Client: The target is the T6SS immunity protein Tdi1 C-terminal domain-containing protein from Micromonosporaceae.
Target sequence: MELTKTFTEEQYAAALASWSWLDLHGKTPRFTSLFGDVFLEAEDGTWWQLNTFEGELFQEWPDTATLAAVLNTEDGQDQFLLGGLAMAAFHRRRLRLGGDDIYAWAPPPIVTDSFSVDEIAVFGFVAVVSTAGQFHQQIRAGAWDHGHRDGSGPVDGEAGPYGV
Starting binder, the first reference: NSFLELAAELVKVLKDDDSSSSSTITRAFKKAIKLAELLIEDAIDAIDDDDEEEKEEVRRKGKDVAYEMINFALLEDYLYRRRRRR

Folding the sequences together gives this model.
């Protein structure tokens, strides 16, 4: 099963427009997980991941050789491409992706705290990723607008598909 | 036009669901998506039968617009509930 997709320059520009509050300058999108995470190559050869569920931009690998070594392993595919969930969506749920489509949780996990296979659906890449950027931008503004910043503020409940 | 009407209907459906549980939010979302699909087919029925390319474009674009509008309504409700939870 192919675990990555590539979209047109126009599709990436439209999808990433709502993520302009992150440092995307000098980083070129090269491929995307089936769940909408975007992997970008910086001018210095480092590789970055836009994690659309956490709303963060991570520097992941120092070069392409390291990226390839990681993503050619089952553990790397599960960690960065959600390989197990992709297999469940395709085989168990029988969800098929059109050329412009990705898998997305409906409703989004930030609202439900859930990454259930039963909530995976199929939507357009641009719609999903641009909406995620707007969500994270607004939630960060809303978290500050909750009246004060305390230690009990929103926590990243990392029991999802990316972490252990 | 018809997508603006879709947005209004989806917001109305989500507001009528006053539960905050994960399972209730999921049911409301699925109900809203189903309503959007019906409205898209209704808009397609208004298009001339011999223009299949236009019908398919309406389906594709309509699905993505529905996703965006439903998620905006969810975001507004989510932020509203967090403010009231003081």
């Amino acid at each position: 099963m192919e675990l990555t997709k590539t979209f047109t320059e126009e599709q990436y520009a439209a999808a990433l427009a709502s993520w302009s509050w992150l440092d995307l300058h000098g980083k070129t999108p090269r491929f995307t997980s089936l769940f909408g995470d975007v992997f970008l190559e910086a001018e210095d050869g480092t590789w970055w991941q836009l994690n659309t569920f956490e709303g963060e931009l991570f520097q992941e690998w120092p070069d392409t050789a390291t990226l390839a070594a990681v993503l050619n392993t089952e553990d790397g595919q599960d960690q960065f491409l959600l390989g197990g969930l992709a297999m469940a969506a395709f085989h168990r749920r029988r969800l098929r992706l059109g050329g412009d489509d990705i898998y997305a949780w409906a409703p989004p996990p930030i609202v439900t705290d859930s990454f259930s296979v039963d909530e995976i659906a199929v939507f357009g890449f641009v719609a999903v990723v641009s909406t995620a950027g707007q969500f994270h931008q607004q939630i960060r503004a809303g978290a500050w607008d909750h009246g004060h910043r305390d230690g009990s503020g929103p926590v990243d409940g990392e029991a999802g598909p990316y972490g252990v | 036009n018809s997508f603006l009407e879709l947005a209004a209907e989806l917001v109305k459906v989500l507001k009528d669901d006053d539960s905050s549980s994960s399972s209730t939010i999921t049911r409301a979302f699925k109900k809203a998506i189903k309503l959007a699909e019906l409205l898209i087919e209704d808009a397609i029925d208004a298009i001339d039968d011999d223009d299949e390319e236009e019908k398919e474009e309406v389906r594709r674009k309509g699905k993505d617009v529905a996703y965006e509008m439903i998620n905006f309504a969810l975001l507004e409700d989510y932020l509203y509930r967090r403010r009231r939870r003081r």
Every structure and every effect on binding discussed here is computed, not measured, so each should be read as a prediction. If you tried F29->A + F72->N in the binder, what outcome for binding would you anticipate?

Consultant: A decline, by prediction, so the reference stays as it is. In the reference, binder F29 on helix 2 lies against target A106 and P107, while F72 on helix 3 rests on target Q134. The model can't place this mutant reliably, so its new contacts are unknown. Both mutations remove an aromatic ring, and lost nonpolar surface is a likely reason, though the two can't be separated.

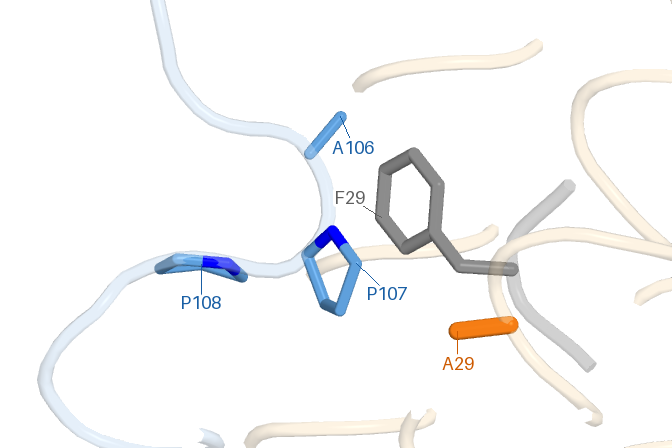
Binder mutation F29->A beside target residues A106, P107 and P108, with the old side chain in gray, the new one in orange and the target in blue. Only one of the repeated predictions is pictured each time, with dashes for its possible hydrogen bonds; the text follows the consensus of the predictions, so the two can differ.

Client: I'd welcome your opinion on whether E68->R + Y78->W pushes the affinity of the binder up or down.

Consultant: Neither direction, it seems; predicted affinity is about the same, and the mutant isn't carried forward. Both residues are on helix 3. R68 keeps E68's contact with target A127 and adds an H-bond to target S130. W78 keeps Y78's contacts with V111 and I139 and reaches I110 too. Binder R83 also gains a contact with target H146. Why these additions bring no predicted gain isn't clear from the contacts.

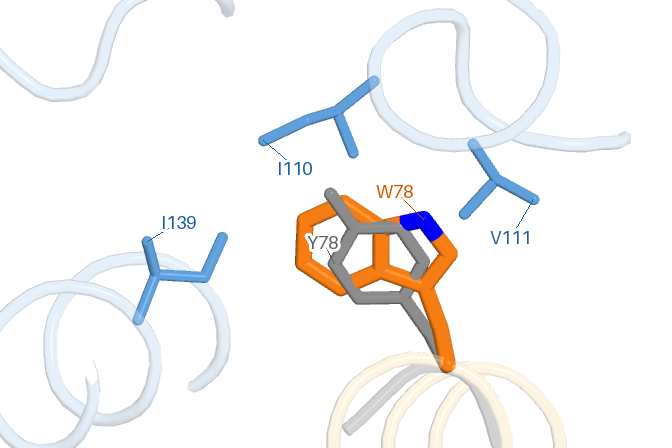
Binder mutation Y78->W beside target residues I110, V111 and I139.

Client: Does K63->M + Y67->A + E68->V disrupt the binder's association with the target?

Consultant: Yes, association is predicted to be badly disrupted, and the reference stands. On helix 3, K63 H-bonds to the backbone of target V122 and touches F123. Y67 covers F123, A127, V128 and T131, and E68 meets A127. No dependable placement emerges for the mutant. Methionine can't replace lysine's charged H-bonding group, and alanine has far less surface than tyrosine, so either loss could contribute.

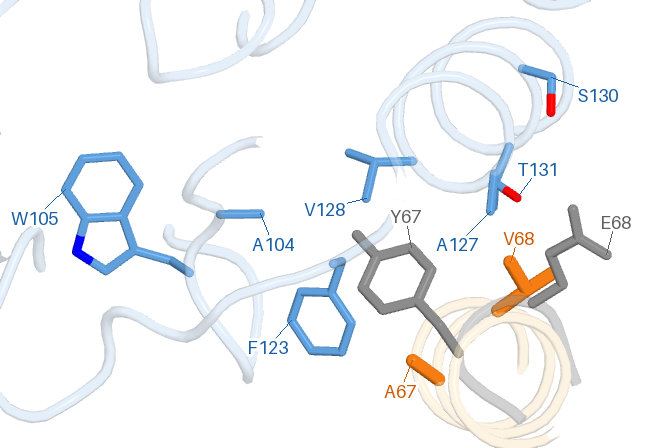
Binder mutations Y67->A and E68->V beside target residues A104, W105, F123, A127, V128, S130 and T131.

Client: Which better describes the Y67->R + E68->M mutant: a stronger binder than the reference, or a weaker one?

Consultant: Neither; it is predicted to bind about equally well, and the reference is kept. The binder shifts on the target. R67 retains only F123, while M68 takes over the patch Y67 had covered: F123, A127, V128 and T131. K63 loses its contacts with V122 and F123, and T26 leaves P107. In exchange, N71 H-bonds to the backbone of W105 and touches A106, and L74 reaches P107. Methionine is nonpolar and suits that patch, which may be why the losses and gains roughly balance.

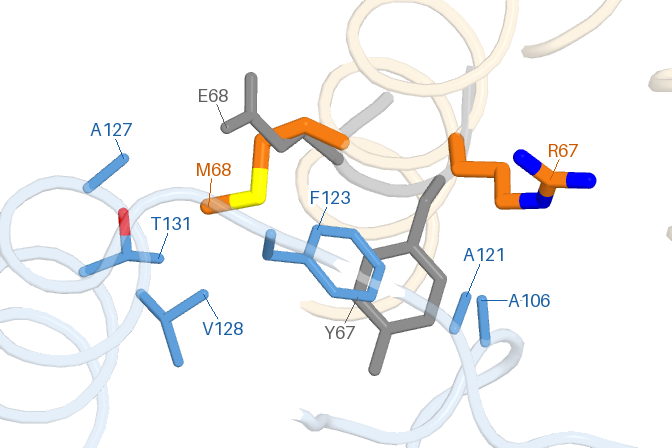
Binder mutations Y67->R and E68->M, with the old binder laid onto the new pose, beside target residues A106, A121, F123, A127, V128 and T131.

Client: Is binding impaired by E68->D + L75->I?

Consultant: Yes, impaired, according to the prediction, so neither mutation is adopted. E68 touches target A127, and L75, further along helix 3, sits against F135, Q138 and I139. The mutant's own contacts can't be read with confidence. Aspartate keeps the charge but is shorter, and isoleucine is as nonpolar as leucine but shaped differently. Side-chain shape may therefore matter here, though which mutation does the harm is unresolved.

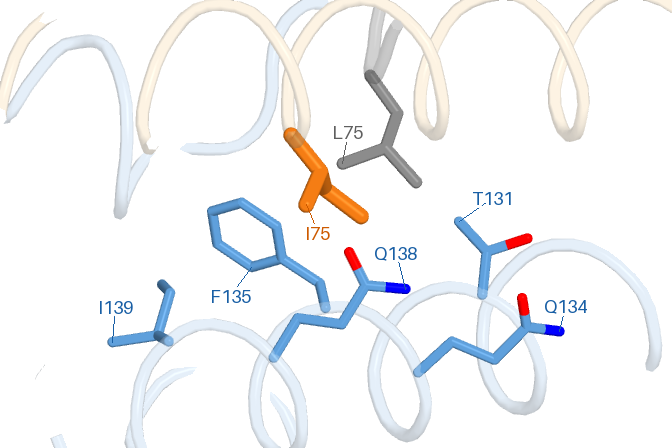
Binder mutation L75->I beside target residues T131, Q134, F135, Q138 and I139.

Client: Would N71->Y + L79->V likely compromise the hold of the binder on the target?

Consultant: Yes, the predicted hold is weaker, and the reference is unchanged. N71 on helix 3 contacts target P108, T131 and F135; L79, near the end of that helix, touches I139. The model settles on no trustworthy arrangement for the mutant. Tyrosine is much bulkier than asparagine and may crowd its neighbors, while valine offers less surface than leucine. The pair was tried together, so blame can't be assigned.

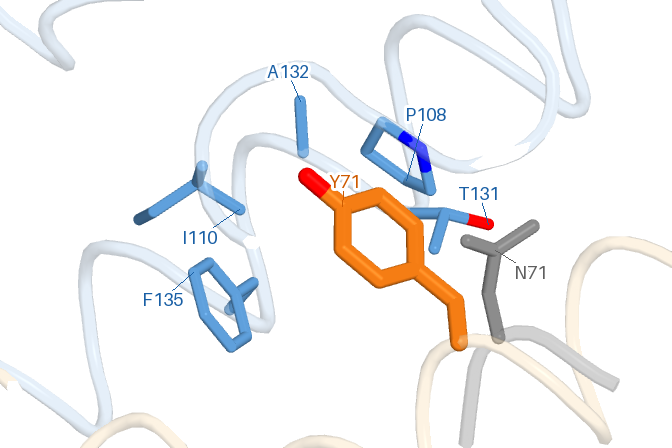
Binder mutation N71->Y beside target residues P108, I110, T131, A132 and F135.

Client: If you tried F29->L + L75->D, what outcome for binding would you anticipate?

Consultant: A steep decline in predicted binding; the reference remains. F29 lies on target A106 and P107, and L75 on F135, Q138 and I139. Where the new side chains would settle is uncertain. D75 would bring a negative charge to a spot where leucine meets the nonpolar side chains of F135 and I139, a plausible cause. L29 also gives up an aromatic ring, so it may share the blame.

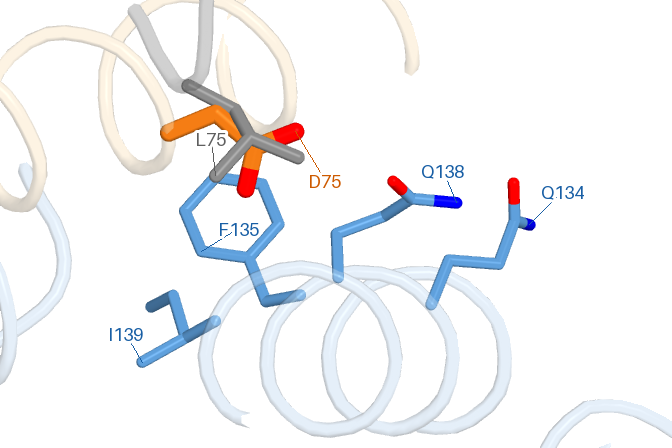
Binder mutation L75->D, with the mutant laid onto the earlier design's pose, beside target residues Q134, F135, Q138 and I139.

Client: I'd welcome your opinion on whether D64->H + F72->L pushes the affinity up or down.

Consultant: Down, by prediction, and the reference holds. D64 on helix 3 H-bonds to the backbone of target G124 and touches A127; F72 contacts Q134. No firm contacts can be assigned to H64 or L72. Histidine is larger than aspartate and lacks its negative charge, so it may not preserve the G124 interaction. L72 could contribute as well.

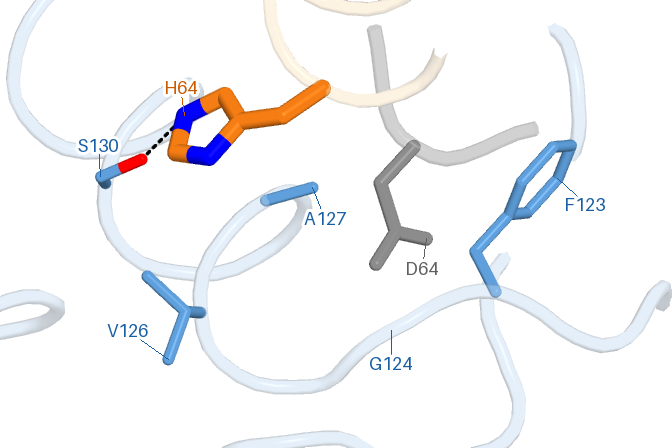
Binder mutation D64->H beside target residues F123, G124, V126, A127 and S130.

Client: Does D64->E + Y78->W disrupt the binder's association with the target?

Consultant: Yes, the model predicts weaker association, so the reference is retained. D64 holds the backbone of G124 and touches A127, while Y78 meets V111 and I139. The mutant's placement is too uncertain to say what replaces those contacts. Glutamate has aspartate's charge but is longer, which may not fit beside G124. W78 was predicted to be neutral alongside R68, which casts some suspicion on E64 without proving it.

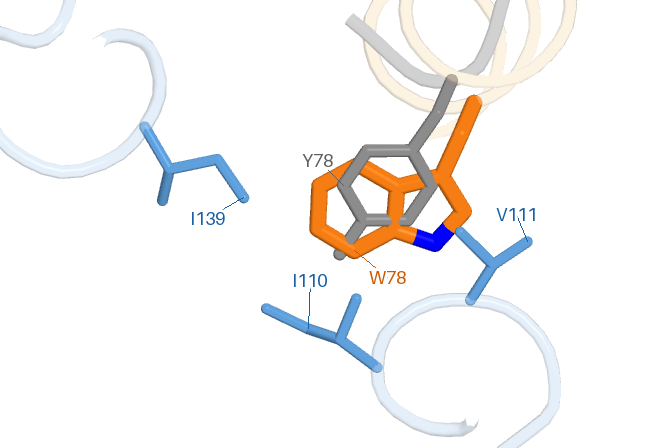
Binder mutation Y78->W beside target residues I110, V111 and I139.

Client: Which better describes F29->Y + L75->F: a stronger binder than the reference, or a weaker one?

Consultant: A stronger binder, by prediction, and both mutations enter the new reference. Y29 keeps F29's contacts with target A106 and P107. F75 still touches F135 but exchanges Q138 and I139 for P108, V111 and T131. Some neighboring contacts disappear: N71 with T131, F72 with Q134, and Y78 with I139. The larger aromatic surface at 75 may outweigh them, though Y29's share is unknown.

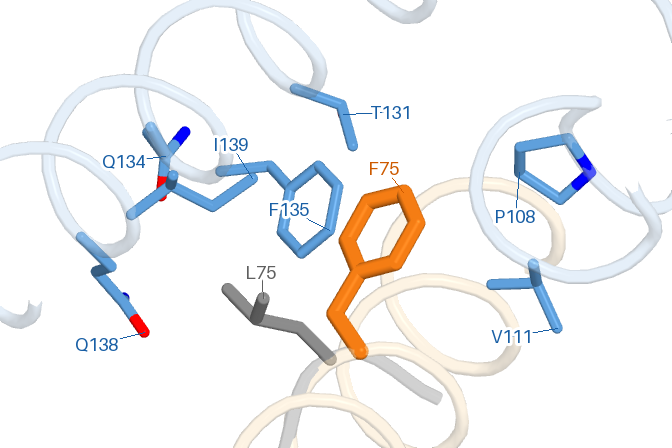
Binder mutation L75->F beside target residues P108, V111, T131, Q134, F135, Q138 and I139.

Client: Is binding impaired by N71->S + F72->Q?

Consultant: Not at all; it's predicted to be greatly enhanced, and this mutant becomes the reference. S71 keeps N71's contact with target P108 and adds F135. F72 had no steady target contact in this reference; Q72 makes slight ones with Q134, F135 and Q138. Elsewhere, Y29 gains P108 and F75 gains I110. A small residue at 71 may let its neighbors sit closer, and polar Q72 is compatible with the target's glutamines. The contributions remain unseparated.

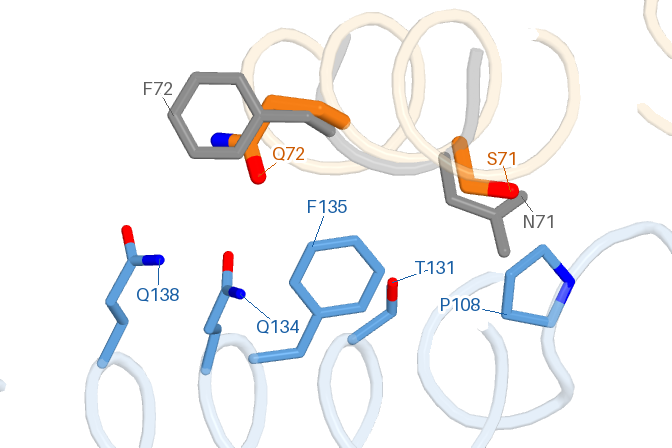
Binder mutations N71->S and F72->Q beside target residues P108, T131, Q134, F135 and Q138.

Client: Would Y29->L + E68->A likely compromise the hold of the binder on the target?

Consultant: Yes, severely, according to the prediction; the reference keeps Y29 and E68. L29 still touches target A106 and P107 but loses P108. A68 gives up E68's contact with A127, leaving only a faint one with T131. Leucine lacks the aromatic ring that tyrosine sets against the prolines, and alanine is much smaller than glutamate. Both losses may count.

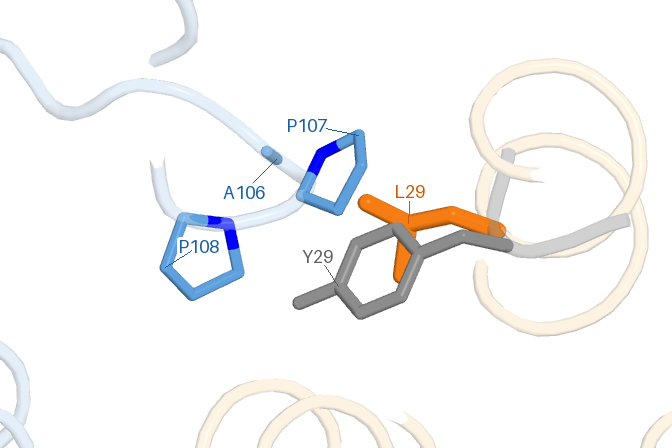
Binder mutation Y29->L beside target residues A106, P107 and P108.

Client: If you tried L39->A + I40->A + E68->V, what outcome for binding would you anticipate?

Consultant: A large decline in predicted binding, so the reference stays. L39 and I40, on helix 2, have no steady target contact before or after mutation. V68 retains A127. Q72 even gains an H-bond to Q134 and a contact with F135, while L74 trades V111 for P107. These contacts don't explain so large a drop. Cutting two big nonpolar residues to alanine might weaken the binder's own packing, but that is only a possibility.

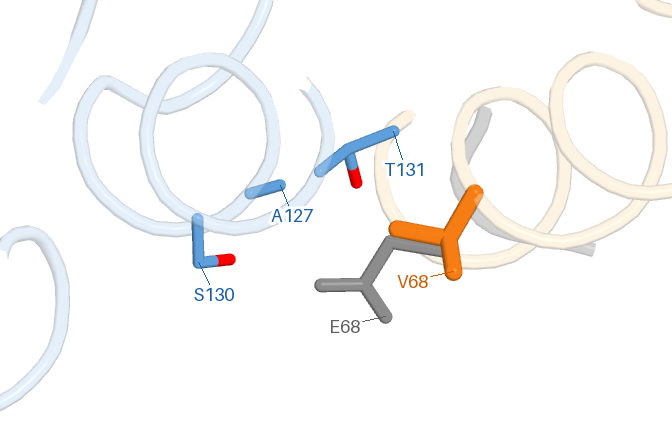
Binder mutation E68->V beside target residues A127, S130 and T131.

Client: I'd welcome your opinion on whether D64->N + Y78->F + Y80->E pushes the affinity up or down.

Consultant: Up, by prediction, and all three mutations join the reference. N64 keeps both the H-bond to the backbone of target G124 and the contact with A127, so the negative charge seems unnecessary there. F78 keeps Y78's contact with V111, without the hydroxyl. Residue 80 on helix 3 has no steady target contact as tyrosine or glutamate. With the contacts unchanged, the source of the gain isn't visible.

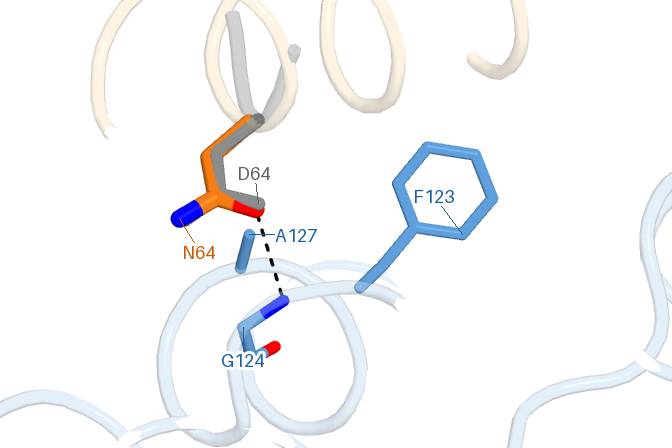
Binder mutation D64->N beside target residues F123, G124 and A127.

Client: Does I25->R + F78->A disrupt the binder's association with the target?

Consultant: Yes, very strongly, by prediction, and neither mutation is kept. I25, at the start of helix 2, touches target P107 and V111; R25 has no steady contact. A78 retains only a trace of F78's contact with V111. Nearby, T26 loses its contact and H-bond with E119, and K30 loses its H-bond to the backbone of D118. Replacing two nonpolar side chains with a charged one and a very small one plausibly loosens this end of the interface.

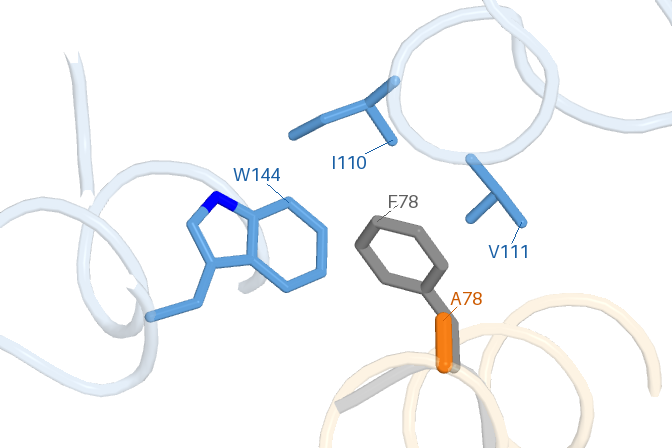
Binder mutation F78->A beside target residues I110, V111 and W144.

Client: Which design stands as the overall best, and what does it carry?

Consultant: The reference before that last mutant. It combines F29->Y, D64->N, N71->S, F72->Q, L75->F, Y78->F and Y80->E, and is predicted to bind far better than the starting design.
Best design: NSFLELAAELVKVLKDDDSSSSSTITRAYKKAIKLAELLIEDAIDAIDDDDEEEKEEVRRKGKNVAYEMISQALFEDFLERRRRRR

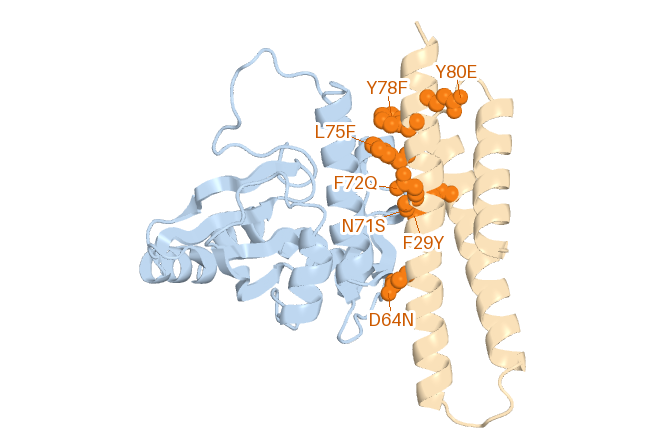
The whole complex of the best design, with the target in pale blue, the binder in pale orange and the side chains that differ from the start as orange spheres.

Client: What does this target want from a binder?

Consultant: The predictions favor two binder helices that combine nonpolar contacts with a few well-placed polar ones.

On helix 2, position 29 favors an aromatic residue against A106, P107 and P108; mutants with alanine or leucine there all fare worse. Keep I25 nonpolar against P107 and V111, and keep T26 and K30 for their H-bonds to E119 and the backbone of D118.

On helix 3, keep K63 for the backbone of V122. Position 64 favors asparagine, with aspartate workable; histidine and glutamate appear only in weaker mutants. Y67 covers F123, A127, V128 and T131, and arginine there holds level only when M68 takes over that patch. Glutamate is the safest choice at 68, since aspartate, alanine and valine all occur in losing combinations.

Position 71 favors a small residue such as serine over tyrosine. Glutamine looks promising at 72, though it was tested only with S71. Position 75 favors phenylalanine; avoid a charge there. At 78, a large aromatic side chain is the better bet than alanine.

Most mutations were tested together, so these are leanings about positions, not isolated effects. Don't judge by target contacts alone either: the L39 and I40 mutant is predicted to fail even though neither residue steadily touches the target.